Researcher: What surface does the binder cover on this lipocalin-like domain-containing protein from a Bacteroidota bacterium?

The target's sequence: MKTVRFLLMVVLAASFTSTVSAQKKVDPTGTWAYEASQAPYEYSTGDIVVAKEAKEFTVKMVLGEYEMEADKVDYEKNVLSFEIYIETETVEIELTVAKESMEGTASYSEGTIPITAKKKK

The starting binder, a 63-residue minibinder: QPPPADATPEERAARRAAREARVNERNKRNGVPPGEEERRRQRSAETSRQILERRFGRPFGLQ

Modelled complex:
């Protein structure tokens, strides 16, 4: 345990008065490359495209040449939630959004699988 | 930051219900047509059928 190093970090933070740069709401808009390795191959990778029109976020999933529109898009406290209808299943996706990544779950009638994404520049 | 701790089925259902209530209230405030979500869902269902048919080599139509 390096107590001297810890104290130095704390003093530096206090000296800068922590200009309130913490916990800014993360902007979810953009294109995110997702991975869901437990999903069927056709849906295991692709892009999540988040846009903002007026006051509303829209989400679509891009899988090669196909696009699937999301429903019930919600963004609160850096959690992006939406539904995708695949064949006869409603898949509920819930992602915690950070600056360069998202991680969370895709849930449907038979279970829940993990999903991660990274922001494309 | 790591995701929150594991949620029970009841907790997940409660979160889903709360989110749906927020979305419903927002849609009413914004005048979103009530059939728009259903039309979107139907388009997504059709797209997912096409994805599977293309991967498995089943032509759309008479199989």
């Amino acid at each position: 345990m390096k107590t001297v190093r810890f104290l130095l970090m704390v003093v530096l933070a206090a000296s800068f008065t922590s200009t309130v740069s913490a916990q800014k709401k993360v902007d979810p808009t953009g294109t995110w490359a997702y991975e869901a390795s437990q999903a069927p191959y056709e849906y295991s990778t692709g892009d999540i495209v988040v846009a903002k029109e007026a006051k509303e976020f829209t989400v679509k999933m891009v899988l090669g040449e196909y696009e699937m529109e999301a429903d019930k898009v919600d963004y609160e406290k850096n959690v992006l939630s939406f539904e995708i209808y695949i064949e006869t299943e409603t898949v509920e996706i819930e992602l915690t959004v950070a600056k360069e990544s998202m991680e969370g779950t895709a849930s449907y009638s038979e279970g829940t699988i993990p999903i991660t994404a990274k922001k494309k520049k | 930051q790591p995701p929150p701790a594991d949620a029970t089925p009841e907790e997940r259902a409660a979160r889903r219900a709360a989110r749906e209530a927020r979305v419903n209230e927002r849609n009413k405030r914004n005048g979103v047509p009530p059939g728009e979500e259903e039309r979107r869902r139907q388009r997504s269902a059709e797209t997912s059928r096409q994805i599977l048919e293309r991967r498995f080599g089943r032509p759309f139509g008479l199989q």

Modeller: It covers a run of strands and adjoining loops, with many acidic side chains and some aromatic and aliphatic ones. Every structure here, and every verdict on binding, is computed rather than measured.

Researcher: The starting binder is our first reference, and it has no reliable placement on the target. True or false: R22I+R40K, in its first and second helices respectively, is predicted to weaken binding.

Modeller: True, predicted binding weakens. The variant has no reliable placement either, so contacts cannot explain the drop.

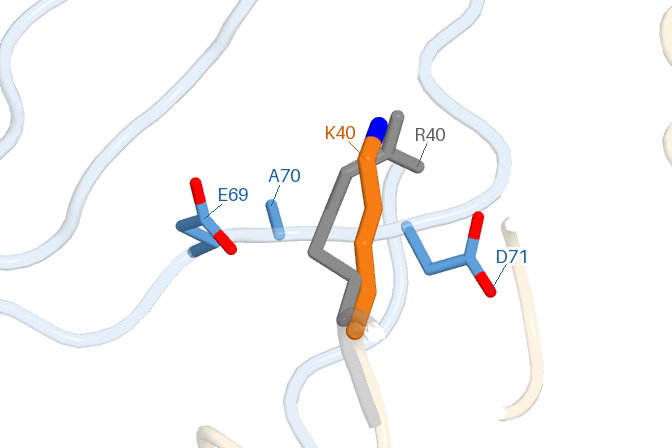
R40K near target Glu69, Ala70 and Asp71, with the old side chain in gray, the new one in orange and target residues in blue. Each close-up shows one of several predicted models, with close polar atoms joined by dashes; some don't hold up in repeat predictions, and the text doesn't count them.

Researcher: Suppose someone swaps in S44A+I51F, in the second helix, where neither old residue has an assignable contact. Is that a predicted upgrade?

Modeller: Yes, and it becomes the reference. The binder now has a defined position, with Ala44 against target Tyr85 and Phe51 among target Tyr43, Leu63, Tyr66 and Met68. A broad ring plausibly suits that hydrophobic patch, though the two substitutions share the credit.

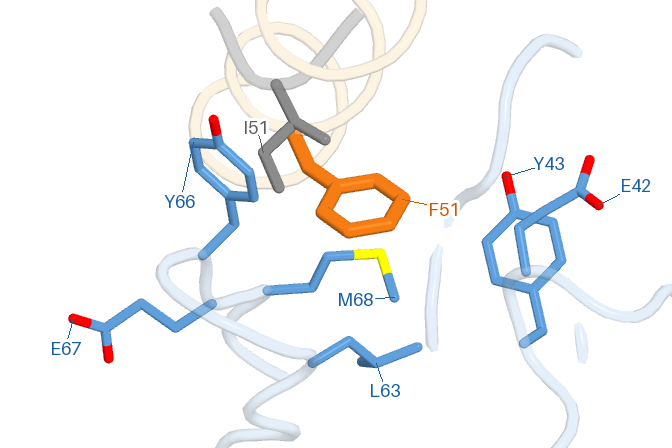
I51F beside target Tyr43, Leu63, Tyr66 and Met68, with the old binder superposed on the new pose.

Researcher: Binder Ala5, in the opening loop, only grazes target Thr112. Is predicted binding gained or reduced with A5F?

Modeller: Neither, so the reference stays. Phe5 rests on target Pro114, but while some contacts form elsewhere, others disappear. This peripheral contact seems to add little.

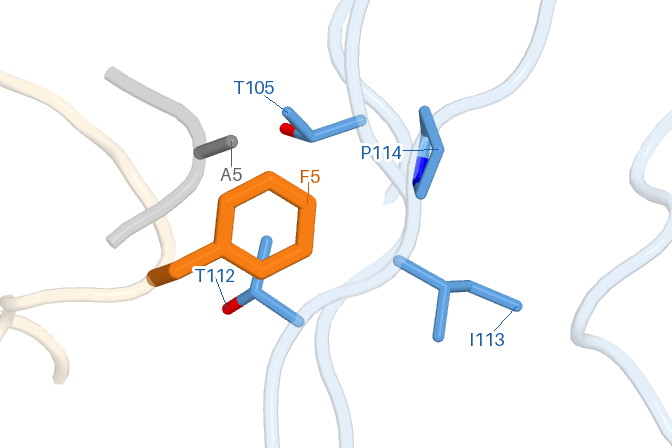
A5F near target Thr112, Ile113 and Pro114.

Researcher: Binder Arg26, in the first helix, forms a salt bridge with target Asp74 and a hydrogen bond to the Val73 backbone. How should R26H rank against the reference?

Modeller: Below it in predicted binding, and the placement becomes uncertain. Histidine is shorter and mostly neutral, so it probably cannot maintain the pairing with the aspartate.

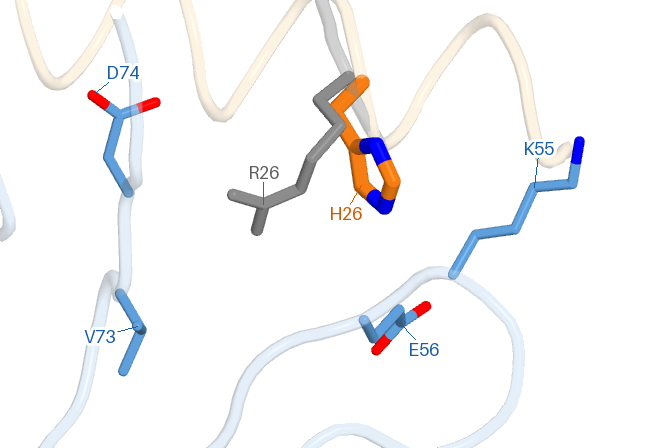
R26H near target Val73 and Asp74.

Researcher: In the second helix, binder Ser48 touches target Met68 and hydrogen-bonds to the Tyr85 backbone, while binder Arg55 lies against target Glu42. Should I prioritize S48P+R55E?

Modeller: No, predicted binding falls sharply and the binder has no dependable position. Proline removes the hydroxyl and can bend the helix, while glutamate brings negative charge toward an acid. Either could be responsible.

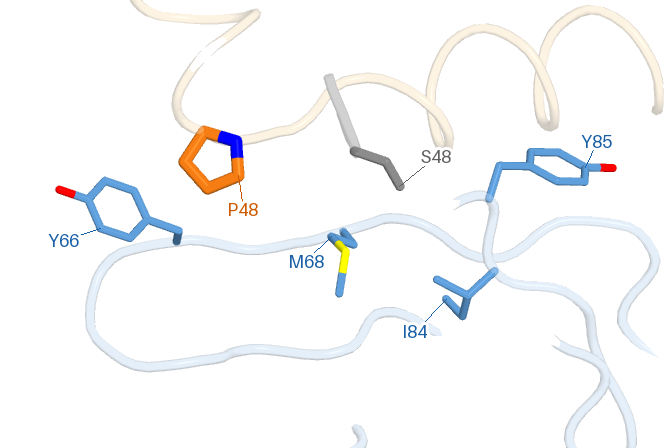
S48P near target Met68 and Tyr85, with the variant superposed on the earlier pose.

Researcher: Binder Arg12, in the first helix, brushes target Glu92 and the stretch around Tyr108. Would R12D+S48D, which also replaces that hydrogen-bonding serine, be a predicted gain or loss?

Modeller: A large loss, again without a trustworthy placement. Both substitutions add negative charge facing an acidic surface, and aspartate may fit poorly in the serine's space. Their effects cannot be separated.

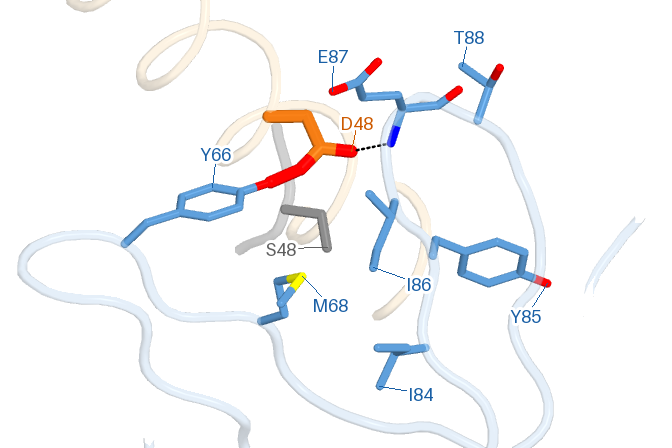
S48D near target Met68, Ile84 and Tyr85.

Researcher: Binder Thr47, in the second helix, touches target Met68 and Glu69 and hydrogen-bonds to the latter's backbone. True or false: T47S is predicted to weaken binding.

Modeller: False, predicted binding strengthens, giving a new reference. Ser47 keeps the same contacts, so they don't explain the gain. Perhaps losing the methyl lets the helix settle more comfortably against the strand.

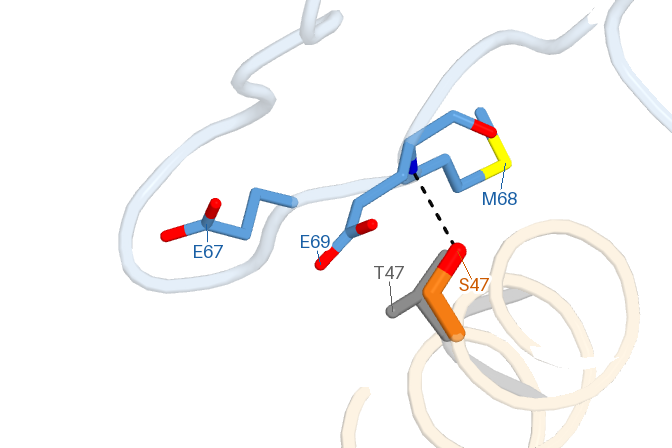
T47S beside target Glu67, Met68 and Glu69.

Researcher: Suppose we take A5F+R16M+R26K+N27Y. Binder Ala5 and Arg26 sit as before; in the first helix, Arg16 touches target Glu92 and Asn27 skims target Glu56. Is that a predicted upgrade?

Modeller: Yes, and all four carry forward. Met16 lies on target Thr90, and Lys26 pairs with target Asp74 and Glu76. Phe5 and Tyr27 make only glancing contacts. Elsewhere, binder Arg15 gains a salt bridge to target Glu92. Better charge pairing may help, but no single substitution can be credited.

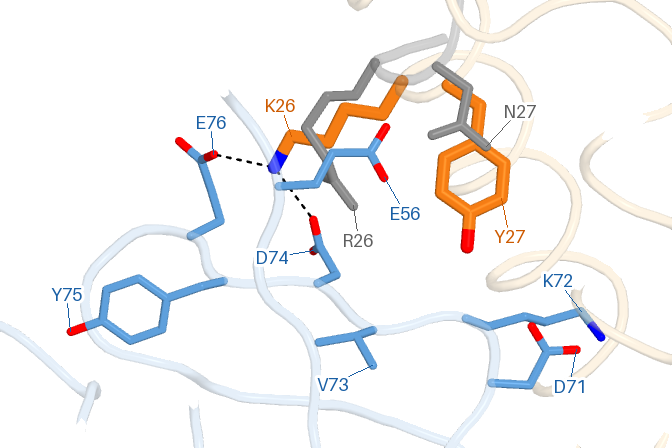
R26K and N27Y near target Glu56, Lys72, Asp74 and Glu76.

Researcher: What about R19T+E20D+R40Q+F51I? Binder Arg19, in the first helix, bridges to target Glu83 and Glu92 and hydrogen-bonds to Ser81. Its neighbour Glu20 touches target Lys72, binder Arg40 pairs with target Glu56, and Phe51 fills the hydrophobic patch. Is predicted binding gained or reduced?

Modeller: Greatly reduced, and the binder shifts. Thr19 touches target Asp74, Gln40 just reaches target Asp71, and Asp20 and Ile51 hold no lasting contact. Losing salt bridges and the aromatic anchor together probably explains it.

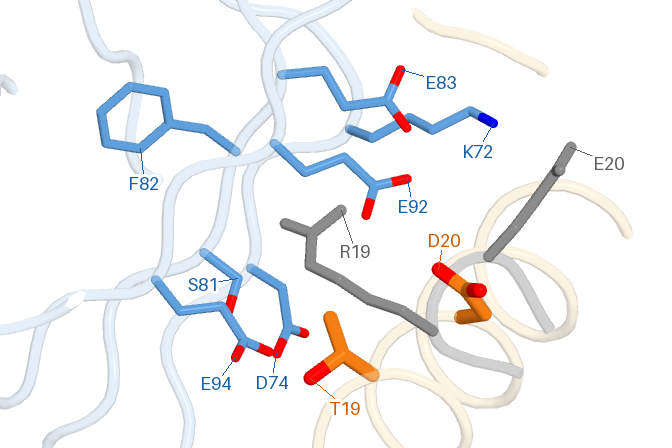
R19T and E20D near target Lys72, Ser81, Glu83 and Glu92.

Researcher: In the binder's second helix, Gly35 has no persistent contact and Ala45 only brushes target Tyr85. Where does G35E+A45I rank?

Modeller: Above the reference in predicted binding, so it takes over. Ile45 sits properly against the tyrosine, while Glu35 still has no partner. The larger hydrophobic side chain may cover the ring better, and replacing glycine may steady the helix.

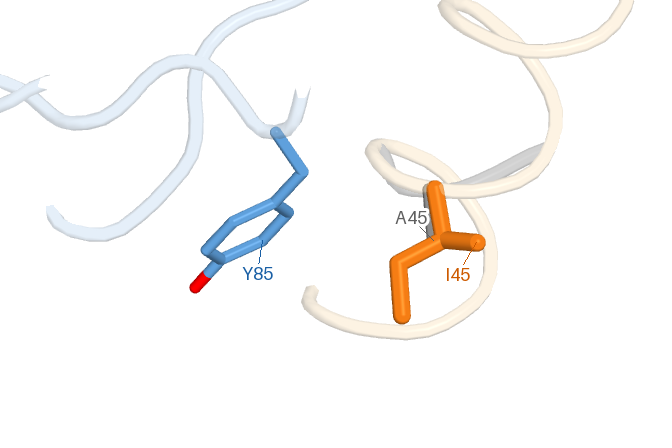
A45I beside target Tyr85.

Researcher: Binder Glu37, in the same helix, has no regular contact with the target. Should I prioritize E37W?

Modeller: Yes, predicted binding rises, and this is the new reference. Trp37 has no regular contact either, so there is no direct explanation. Elsewhere, binder Arg12 gains hydrogen bonds to the backbone of target Thr90 and Ser107, while the opening loop trades contacts. Removing a negative charge might help indirectly.

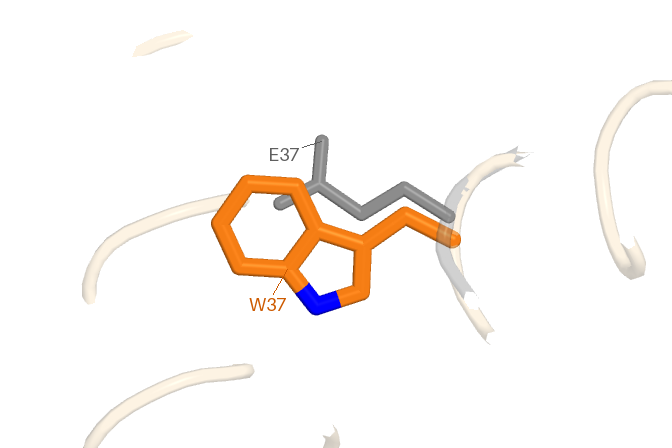
E37W, with no target residue close enough to be drawn.

Researcher: Binder Tyr27 lightly touches target Glu56, Asp71, Lys72 and Val73. Would Y27F be a predicted gain or loss?

Modeller: A loss. Phe27 grazes only Glu56, and binder Arg15 loses its hydrogen bond to target Ser107. The hydroxyl apparently matters in these polar surroundings, although it has no clear bond of its own.

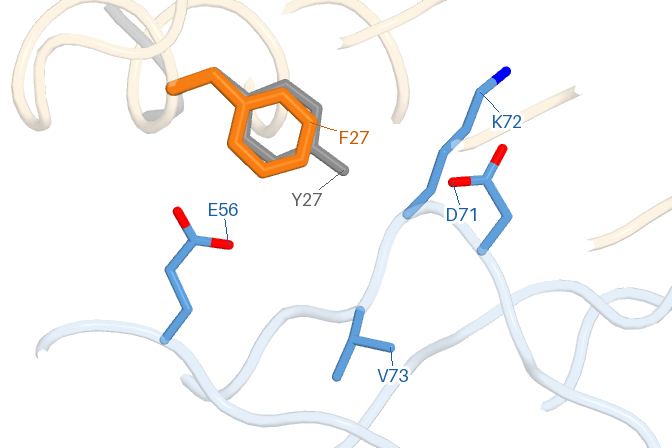
Y27F near target Glu56, Asp71, Lys72 and Val73.

Researcher: Binder Arg40 still forms its salt bridge with target Glu56. True or false: R40L is predicted to weaken binding.

Modeller: True, and by a lot; the model can no longer place the binder with confidence. Leucine lacks both the reach and the charge, which suggests that this salt bridge helps locate the second helix.

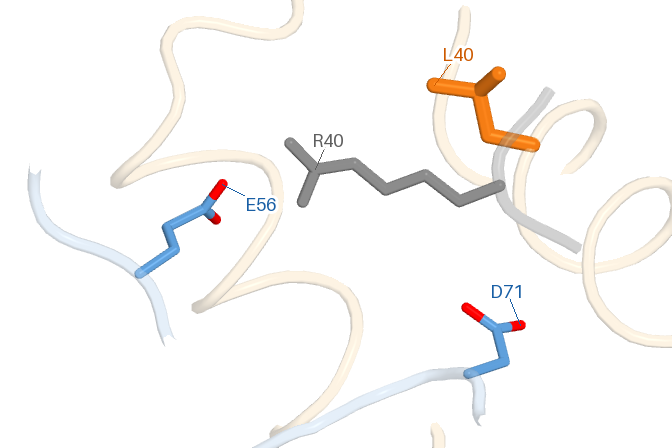
R40L near target Glu56 and Asp71, with the variant superposed on the earlier pose.

Researcher: Binder Glu20 now forms a salt bridge with target Lys72. Suppose someone swaps in E20P+R40M, replacing both it and that arginine. Is that a predicted upgrade?

Modeller: No, a downgrade. Pro20 still touches the lysine and Met40 skims target Asp71, but both salt bridges are gone. Given R40L, the missing arginine is a likely cause, and proline may also strain the first helix.

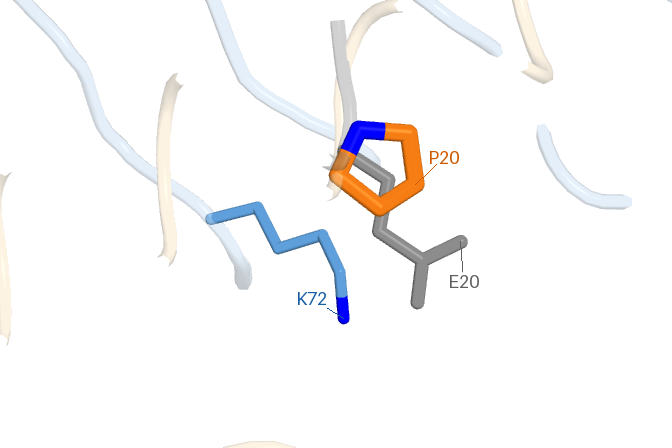
E20P beside target Lys72.

Researcher: Binder Arg55 now lies along target Tyr66 and hydrogen-bonds to the Leu63 backbone. With Glu20 paired as before, is predicted binding gained or reduced with E20F+R55H?

Modeller: Sharply reduced. Phe20 touches target Lys72 without a charge to offer, and His55 meets target Glu42 instead of the arginine's partners. Binder Phe56 also loses its contact with Glu42. Histidine may be too short to secure this end of the helix, though Phe20 could contribute.

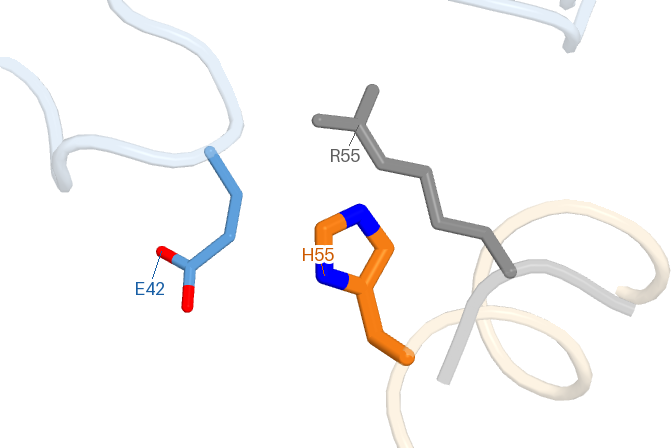
R55H near target Glu42, with the old binder superposed on the new pose.

Researcher: Binder Val23, in the first helix, rests on target Lys72, while Phe60, in the binder's tail, has no stable contact. How does V23F+F60S rank?

Modeller: Far below the reference in predicted binding. Phe23 spreads over target Lys72, Val73 and Asp74, but binder Arg19 stops resting on target Ser81 and Phe82. The ring may wedge the helix away. Ser60 has no stable contact, though it could affect the binder's own fold.

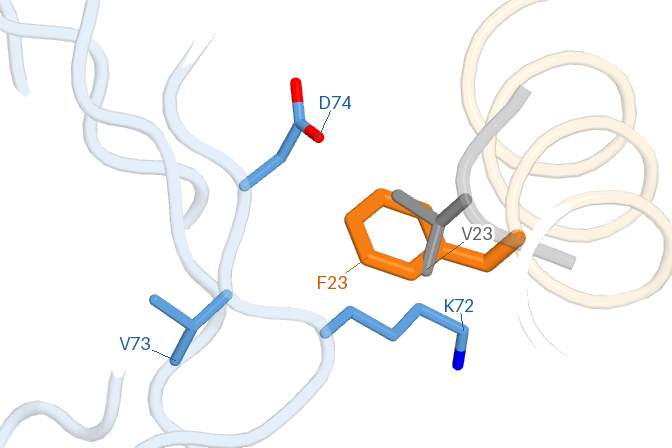
V23F beside target Lys72, Val73 and Asp74.

Researcher: Binder Val32, in the loop between the helices, makes slight contact with target Glu56. Should I prioritize V32Y?

Modeller: No, predicted binding falls. Tyr32 makes fuller contact with the glutamate, but binder Lys26 loses its salt bridge to target Glu76, and other contacts rearrange. The added bulk may disturb the neighbouring charge pairs.

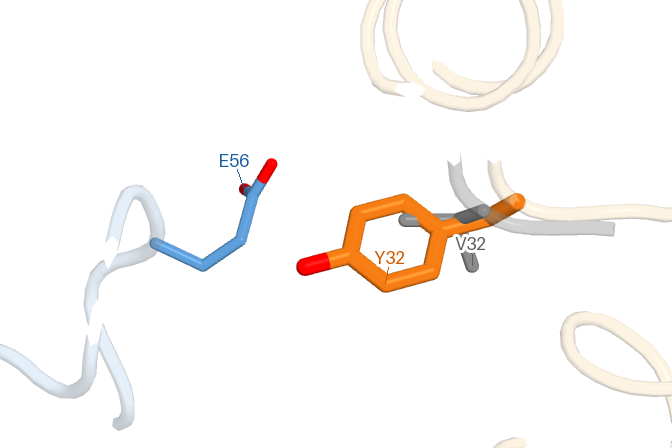
V32Y beside target Glu56.

Researcher: Binder Lys26 pairs with target Asp74 and Glu76, Ile45 covers target Tyr85, Phe51 occupies the hydrophobic patch, and Phe56, in the second helix, touches target Glu42. Would K26R+I45A+F51I+F56L be a predicted gain or loss?

Modeller: A large loss. Arg26 still finds acids, target Glu56 and Asp74. But Ala45 hardly reaches the tyrosine, Ile51 keeps only target Tyr66 and Met68, and Leu56 loses touch. Shrinking these hydrophobic side chains together is the likeliest cause.

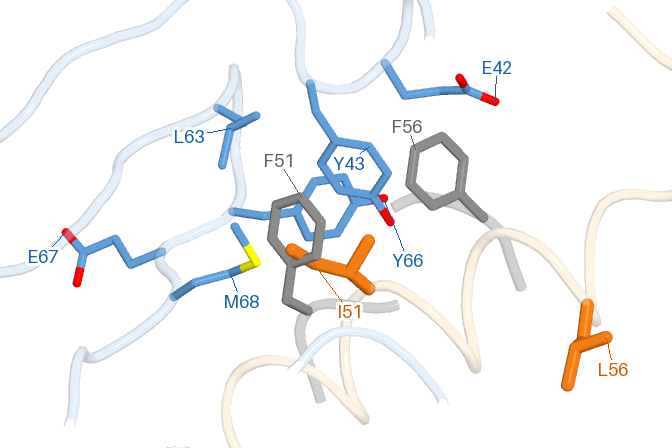
F51I and F56L near target Glu42, Tyr43, Leu63, Tyr66 and Met68.

Researcher: Binder Pro3, in the opening loop, rests on target Glu94, and binder Glu20 still pairs with target Lys72. True or false: P3E+E20A is predicted to weaken binding.

Modeller: False, predicted binding barely shifts, and the reference stays. Glu3 has no lasting contact, and Ala20 touches the lysine without a salt bridge. Unless the effects cancel, both lost interactions are dispensable. That suggests the earlier losses involving position 20 came from the companion substitutions or from the particular replacement.

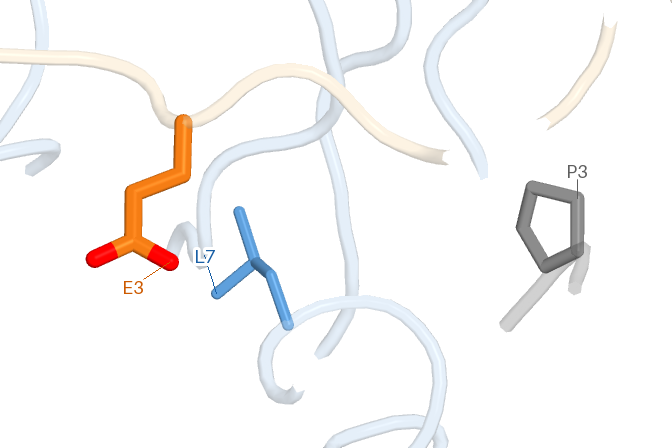
P3E near target Leu7, with the old binder superposed on the new pose.

Researcher: Which design comes out best overall?

Modeller: The one carrying A5F+R16M+R26K+N27Y+G35E+E37W+S44A+A45I+T47S+I51F. Its predicted binding is far better than the starting binder's, and its interface is modelled with confidence.

Its sequence: QPPPFDATPEERAARMAAREARVNEKYKRNGVPPEEWERRRQRAIESSRQFLERRFGRPFGLQ

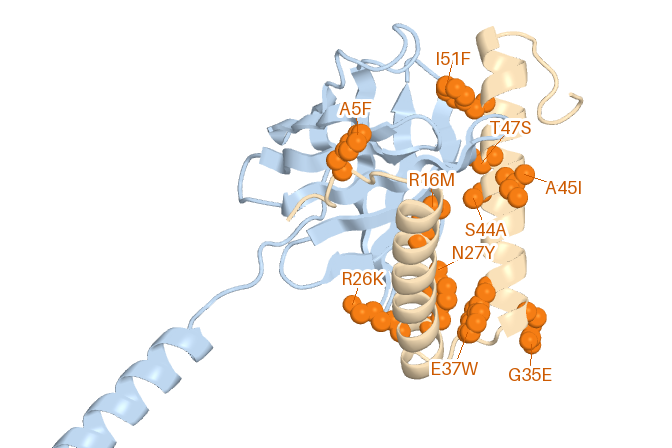
The final complex, with the target in pale blue, the binder in pale orange and side chains that differ from the start as orange spheres.

Researcher: So what does this target want from a binder?

Modeller: The predictions favor long, positively charged side chains facing its acids. Binder Arg40 pairs with target Glu56, and lysine or arginine at binder position 26 reaches target Asp74; single substitutions support both positions. Binder Arg19 bridges target Glu83 and Glu92, and binder Arg55 holds target Leu63 and Tyr66, though these were only changed alongside other residues.

They also favor hydrophobic cover from the second helix: Phe51 in the patch formed by target Tyr43, Leu63, Tyr66 and Met68, and Ala44 and Ile45 against target Tyr85. Small serines at binder positions 47 and 48 suit the close approach to the target's backbone. Tyrosine is preferred to phenylalanine at binder position 27, and tryptophan to glutamate at 37, for less evident reasons. Binder positions 3, 5 and 20 look more tolerant.

The predictions argue against stripping the positive charge from binder positions 26 and 40 or adding a bulky ring at 32. With less certainty, since these came in combinations, they also argue against shrinking Phe51, enlarging Val23, placing proline within the helices, and pointing new acids at the target's acidic surface.